# Shaping an antibody against 8-oxo-dGTP diphosphatase

Our target was a bacterial 8-oxo-dGTP diphosphatase: MIHVSAAIIKKETGEILICQRGAGGVCEYLWEFPGGKLEPGETSEECLLRECREELGIEIMVQELFAQTTYAYPEITIAFSFFRAKLIQGEPKAEVHESIKWVLPVELKFYEFCPADVAVVERLLVNQ

Our starting antibody Fv, its heavy (HC) and light (LC) chains each numbered sequentially, was: VH: QVQLLESGGGLVQPGRSLRLSCAASGFTINLSRMHWVRQPPGKGLEWVSGSSFLTGKTVYADSVKGRFTISRDSAKNSLHLQMNSLRVEDTALYYCAKGPLRIGGSFLSENSLDIWGQGTMVTVSS VL: AIRMTQSPSSLSASVGDRVTITCRASQSIKRFLNWYQQKPGKAPNLLIYAASRLQSGVPSRFSGSGSGTDFTLTISSLQPEDFATYYCQQGRTREPTFGGGTKVEIK

The predicted pose of the binder on its target:
């Protein structure tokens, strides 16, 4: 089973960071919360700090676990851990994403998300 | 073992049709972007077509648009290329290739081609 | 479609040489640039993805750099098995495009 950590990053305005995947993959051009696969020996928090630095050029503070889900693709099941997080420093850059946006939680409904993220988005919309 | 095996190539006259097949083993094509890439003898690589299963979207190079159709057969775990109205310039070794499955938010390049078949030769000549 | 221009089209080098191949995109492709190696009679192999990340199993003598429009593949100390043709490929759009290739030959 593959383990993935993702961050629901909020800035002072209450806006959440969402990222659009590039061309070619399973979720091409769909939206997602940033994160990635855990490296051997890495905690979820260490993974999120590393991924945010490498892919977005930002520093975050990882807060509480918001949701854990599993998503079954054909022949593979993936365990996701979604953490709330706060932007500490930097402006995110779309160097490895097609686009990135800061959006209010209510605006999440206007974006088409990767299947694994849909249940989390629905929960964010309900738990306002 | 992840493998791709192309078949269906051959010698055909201009204006005729040919159907290529690509059998996948060791993975399901349902989660991967699948591609056809061709290489004319002694020349470089040319991307031909791609297919993404989740969105159902297909994309074609301008040189083949309207003549070629990419498709998947999930039951056989295979990719196909229907080539109609063949031209001499379609002569090439045709490779089947797949994109990697990238999971979660971490993405570096989703539109790379990490596994390739050995190719099937198509010769269009009168 | 985004045009990819490789330079040089061919080069001759000796075992142990440092080899540099360049690739330029007609418009920004950010870091969506991949490198492939192809030996005669064989299918291409992915070497580098996302401009600078090594594919699993690729020797550390291979490295990639660049962002935007200008990219470089470097082989720090050429080995006998590295004589091949190298292709860059942009993966930013739904229509990937390849460079024309660089043939690396033994001197």
């Amino acid at each position: 089973m593959i383990h993935v950590s993702a961050a629901i990053i909020k800035k002072e305005t209450g806006e959440i960071l969402i990222c659009q995947r590039g061309a070619g993959g399973v979720c091409e051009y769909l939206w997602e919360f940033p994160g990635g696969k855990l490296e051997p020996g890495e905690t979820s928090e260490e993974c999120l700090l590393r991924e945010c630095r490498e892919e977005l050029g930002i520093e975050i503070m990882v807060q509480e676990l918001f949701a854990q889900t599993t998503y079954a693709y054909p022949e593979i099941t993936i365990a996701f851990s979604f953490f709330r997080a706060k932007l500490i420093q930097g402006e995110p850059k779309a160097e490895v994403h097609e686009s990135i946006k800061w959006v209010l939680p209510v605006e999440l409904k206007f974006y088409e998300f990767c299947p694994a993220d849909v249940a989390v988005v629905e929960r964010l919309l309900v738990n306002q | 073992q992840v493998q791709l095996l192309e078949s269906g190539g051959g010698l055909v006259q201009p204006g005729r049709s040919l159907r290529l097949s690509c059998a996948a083993s060791g993975f399901t094509i349902n989660l991967s972007r699948m591609h056809w890439v061709r290489q004319p003898p002694g020349k470089g690589l040319e991307w031909v077509s791609g297919s993404s299963f989740l969105t159902g979207k297909t994309v074609y190079a301008d040189s083949v648009k309207g003549r070629f159709t990419i498709s998947r057969d999930s039951a056989k775990n295979s990719l196909h290329l229907q080539m109609n109205s063949l031209r001499v310039e379609d002569t090439a070794l045709y490779y089947c290739a797949k994109g990697p499955l990238r999971i979660g938010g971490s993405f570096l390049s989703e539109n790379s081609l990490d596994i390739w078949g050995q190719g099937t030769m198509v010769t269009v000549s009168s | 479609a985004i045009r990819m221009t490789q330079s040089p089209s061919s080069l001759s080098a000796s075992v142990g040489d440092r080899v540099t191949i360049t690739c330029r995109a007609s418009q920004s492709i950010k870091r969506f640039l991949n490198w492939y190696q192809q030996k005669p009679g064989k299918a291409p192999n992915l070497l580098i993805y996302a401009a600078s990340r090594l594919q699993s199993g690729v020797p550390s003598r291979f490295s990639g750099s660049g962002s935007g429009t200008d990219f470089t593949l470097t082989i720090s100390s050429l080995q006998p098995e590295d004589f091949a043709t190298y292709y860059c490929q942009q993966g930013r759009t739904r229509e990937p495009t390849f460079g024309g290739g660089t043939k690396v030959e033994i001197k």

Every structure and change in binding here was predicted by computation, and none was measured.

## 1. HC G104H + HC E110S

The predicted consequence of HC G104H + HC E110S was essentially no difference in binding. HC G104 had made a backbone hydrogen bond to target R21. Histidine instead packed against target E32, F80 and C114 and hydrogen-bonded to D117. Meanwhile, HC S110 gave up the glutamate's salt bridge to target R21. Perhaps gain and loss cancelled. The starting antibody remained our working design.

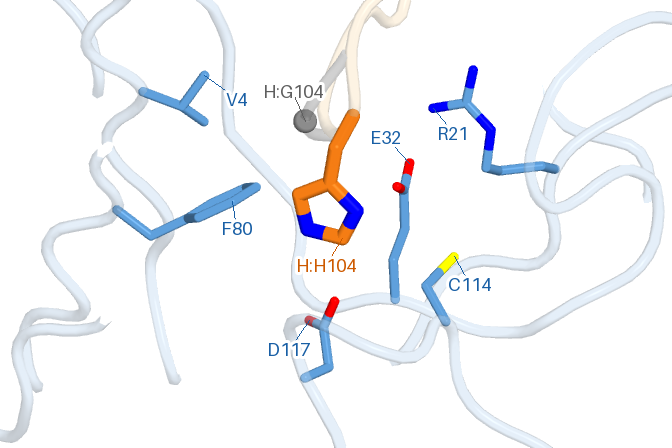
HC G104H near target R21, E32, F80 and D117, with the old side chain gray, the new one orange and target residues blue. In every panel, a dashed line is a polar contact in that particular model; a bond that most other predictions lack is treated as absent in the text.

## 2. HC S52P + LC K30R

Basically, HC S52P + LC K30R pushed predicted binding downward. HC S52 had only grazed the target, while LC K30 had hydrogen-bonded to the backbone of target A94, H97 and E98. This candidate could not be placed reliably, so we have no new contacts to explain the loss.

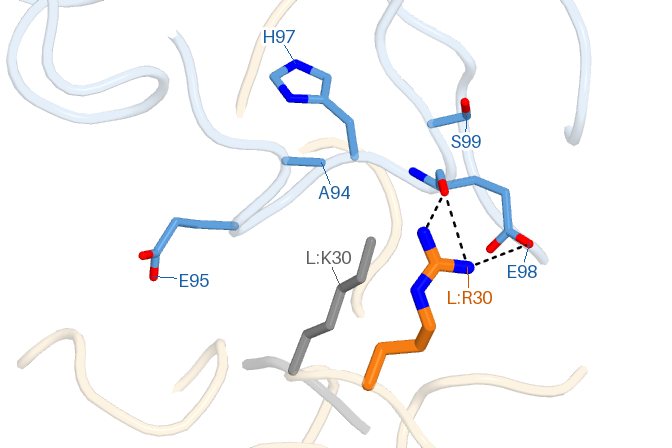
LC K30R beside target A94, E95, H97 and E98.

## 3. HC S32Y + LC R31P

When the binder underwent HC S32Y + LC R31P, its complex was predicted to form less readily. HC S32 had made no lasting contact, and LC R31 had rested against target E95. Proline restricts the backbone and may have disturbed that loop, but the modelled pose was too uncertain to tell.

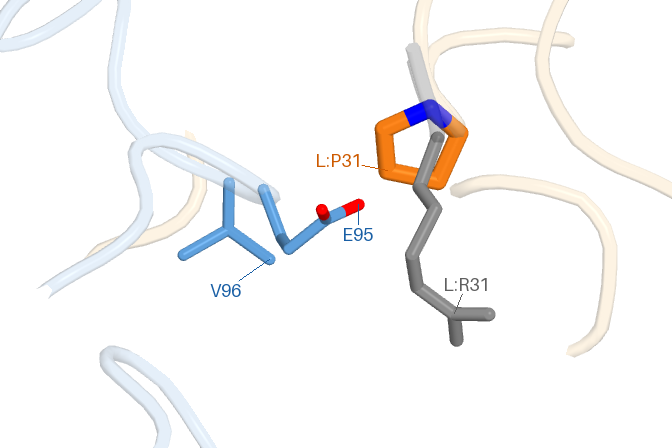
LC R31P beside target E95 and V96.

## 4. LC K30N + LC G91F

With LC K30N + LC G91F, the antibody was expected to bind about as tightly. The shorter asparagine still reached target A94 and E95 but lost the bonds to H97 and E98, suggesting those were not essential. LC F91, like the glycine before it, merely brushed target A23. Neither substitution was kept.

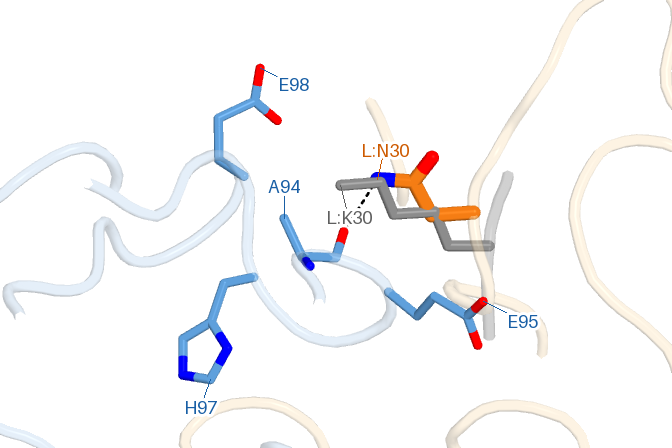
LC K30N with target A94, E95, H97 and E98.

## 5. HC G104R + HC F107H

In models of the complex, HC G104R + HC F107H bound far more favorably and became the working design.

Consider what arginine offered over glycine's backbone bond to target R21. It formed salt bridges with target E32 and D117, hydrogen-bonded to the F33 backbone, and packed against V4, G35 and G36. A long, positive side chain plausibly suited this acidic pocket, despite the like charge of target R21 nearby. HC H107 lay against target E54 and E55, whereas phenylalanine had lain against R21. The arginine is the tempting explanation, but the substitutions came together and share the credit.

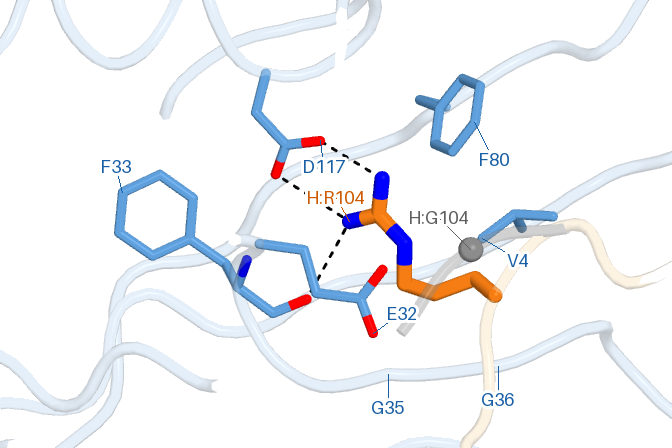
HC G104R among target V4, E32, F33, G35, G36 and D117.

## 6. HC L54P + HC S106T

HC L54P + HC S106T was roughly neutral for predicted binding. Proline kept leucine's contact with target V26, and threonine, like serine, hardly reached target E55. With little changed at the interface, the working design stood.

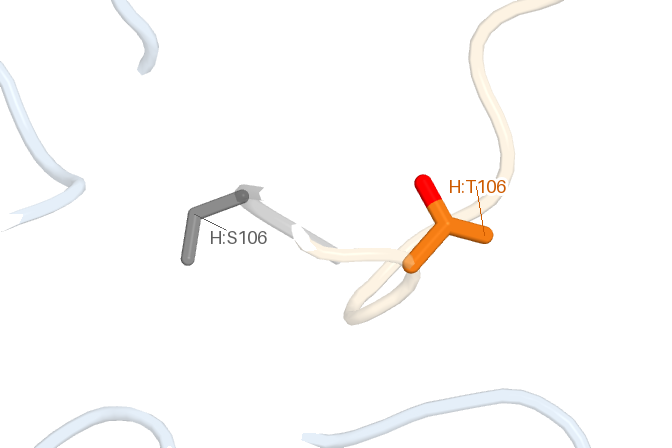
HC S106T, with the old binder laid onto the new pose and no target residue close enough to draw.

## 7. HC L54Y + HC S106V

For HC L54Y + HC S106V, the computed consequence was a gain in binding. Tyrosine extended leucine's contact with target V26 to Y73 and P74. Where serine had skimmed target E55, valine packed against E54 and E55, its backbone hydrogen-bonding to E51 and E55. Recall that proline and threonine had added no contacts here, so fuller contact at one or both sites probably helped. Both substitutions were carried forward.

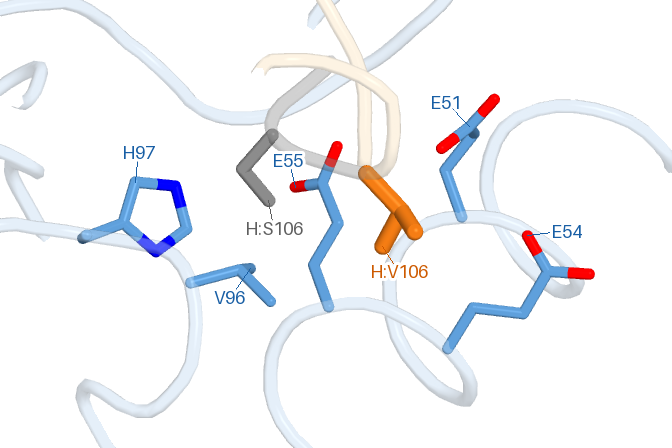
HC S106V beside target E51, E54 and E55.

## 8. HC L31F + HC I103L

HC L31F + HC I103L pushed predicted binding sharply downward. HC I103 had nestled against target Y73, I78 and F80, with a backbone bond to R21. Leucine retained only target I78. HC F31, meanwhile, traded target I76 for Y73. Leucine and isoleucine differ only in branching, so this hydrophobic patch may be particular about shape, though the phenylalanine could also be responsible.

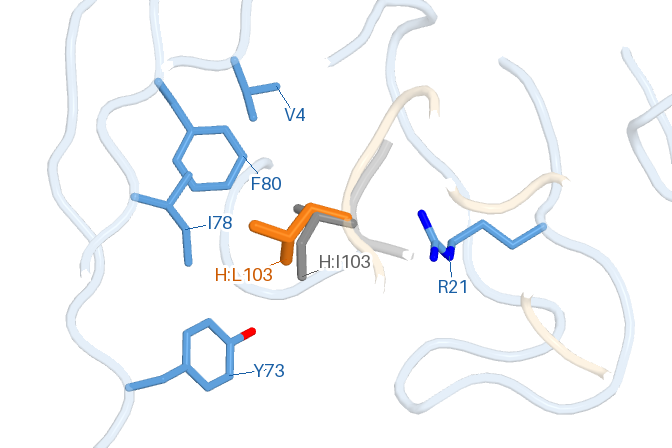
HC I103L with target R21, Y73, I78 and F80.

## 9. HC L31S + HC K57T

After HC L31S + HC K57T, the complex was predicted to form about as readily. Serine kept leucine's contact with target P74 but lost I76, while HC T28 gained a backbone bond to target E75, possibly in compensation. HC position 57 stayed at the fringe of target E28. This candidate was set aside.

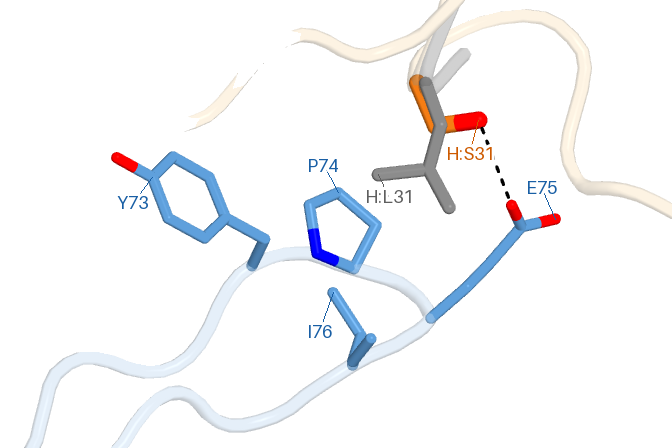
HC L31S near target P74, E75 and I76.

## 10. HC R102E + HC R104W

With HC R102E + HC R104W, the antibody was expected to bind less tightly. The pose shifted, and tryptophan lay against target V26, C27, Y71, Y73 and P115, with arginine's salt bridges to E32 and D117 gone. HC positions 102 and 103 lost their backbone bonds to target R21, as did HC G105 to target G35. The new packing apparently could not replace that polar network.

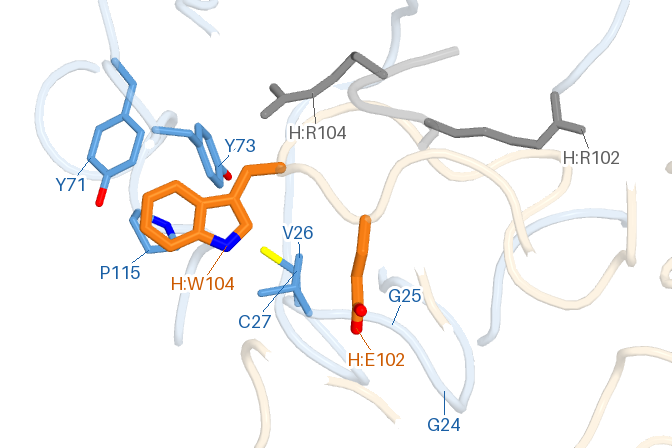
HC R102E + HC R104W near target V26, Y71, Y73 and P115, with the old binder laid onto the new pose.

## 11. HC L31S + HC S52N

In the modelled complex, HC L31S + HC S52N bound more favorably and became the working design. HC S52 had scarcely reached target G25, but the longer asparagine hydrogen-bonded to its backbone, and HC R33 gained a bond to the backbone of target G24. HC S31 sat against target P74 and E75. Since HC L31S had been neutral with a different partner, I suspect the asparagine mattered, although it was never tried alone.

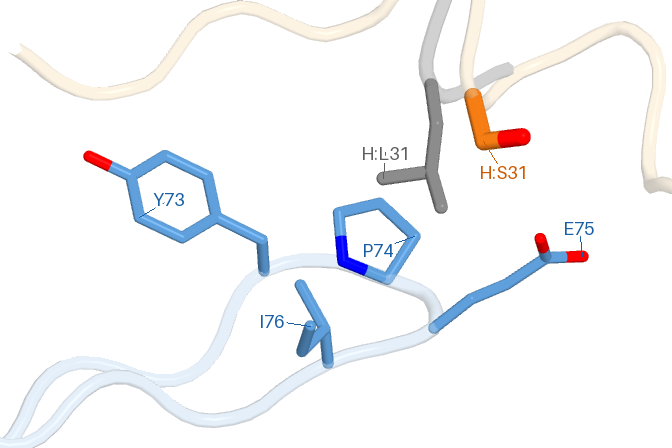
HC L31S alongside target Y73, P74, E75 and I76.

## 12. HC L101R + LC G91Y

HC L101R + LC G91Y was strongly unfavorable for predicted binding. Leucine had covered target V26, whereas arginine lay against Y73 and I76. Hydrogen bonds from HC R33 to target G24 and from HC R102 to target R21 disappeared, suggesting a disturbance across the loops. LC Y91 found no stable contact, but its bulk could have acted indirectly.

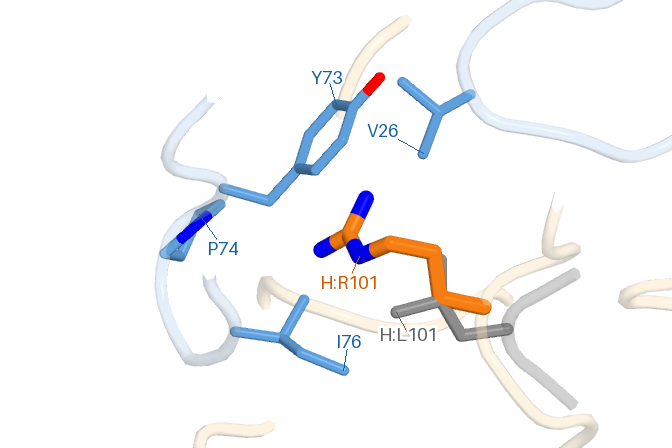
HC L101R with target V26, Y73, P74 and I76.

## 13. LC I29V + LC P96W

The predicted consequence of LC I29V + LC P96W was a large loss of binding. Neither position consistently touched the target before or after, so direct contacts do not explain it. Nearby, LC R94 lost its packing against target E28 and Y29, which may indicate a change in loop shape.

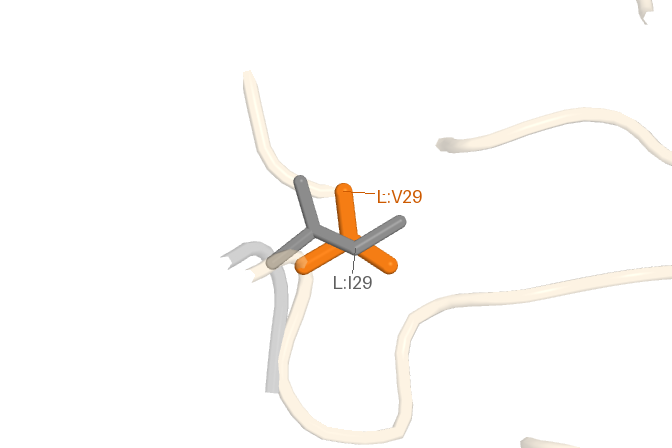
LC I29V, with no target residue near enough to show.

## 14. HC K57T + HC L101R

Basically, HC K57T + HC L101R moved computed binding downward. Threonine, like lysine, only brushed target E28. Arginine gained a salt bridge to target E75 but gave up leucine's packing on V26, and HC I103 lost target Y73. Both candidates carrying HC L101R fared worse, which suggests that leucine suited this spot better.

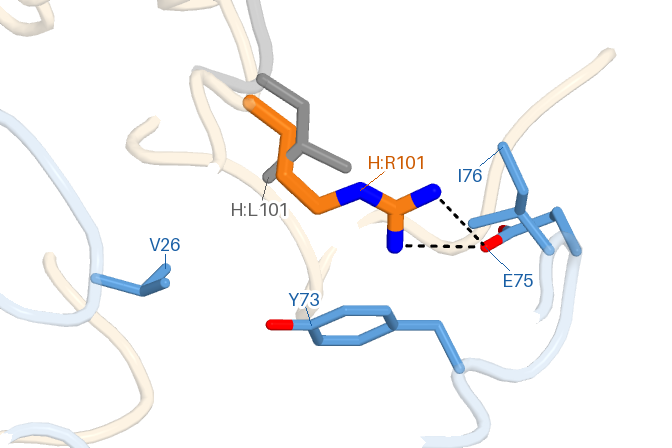
HC L101R near target V26, Y73, E75 and I76.

## What this target wants from a binder

The best design came from candidate 11 and carried HC L31S + HC S52N + HC L54Y + HC G104R + HC S106V + HC F107H. It had a confidently modelled interface and was predicted to bind far better than the start: VH: QVQLLESGGGLVQPGRSLRLSCAASGFTINSSRMHWVRQPPGKGLEWVSGSNFYTGKTVYADSVKGRFTISRDSAKNSLHLQMNSLRVEDTALYYCAKGPLRIRGVHLSENSLDIWGQGTMVTVSS VL: AIRMTQSPSSLSASVGDRVTITCRASQSIKRFLNWYQQKPGKAPNLLIYAASRLQSGVPSRFSGSGSGTDFTLTISSLQPEDFATYYCQQGRTREPTFGGGTKVEIK

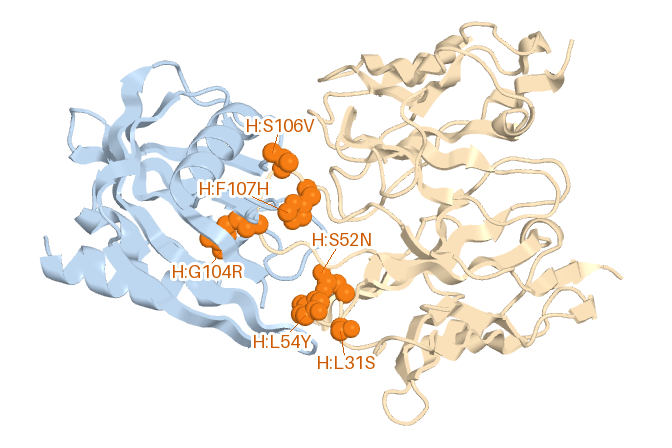
The whole final complex, with the target pale blue, the binder pale orange and side chains that differ from the start as orange spheres.

So what should you take away? At the center, the predictions favored a long, positive side chain at HC 104, reaching target E32 and D117. Around it they favored compact hydrophobic residues: HC I103 against target Y73, I78 and F80, HC L101 against target V26, and HC V106 against target E54 and E55. Backbone bonds to target R21 and G35 anchored this loop.

Farther out, they favored a hydrogen-bonding amide at HC 52 and an aromatic ring at HC 54, along target G25 and V26. The unchanged light chain supplied positive charges, with LC R53, R92 and R94 meeting target E54, E98 and E28, respectively.

Remembering that every substitution came paired, the predictions argued against tryptophan at HC 104, altered branching at HC 103, arginine at HC 101, proline at HC 52 or LC 31, and assuming that residues without target contacts, such as LC I29 and LC P96, are free to change.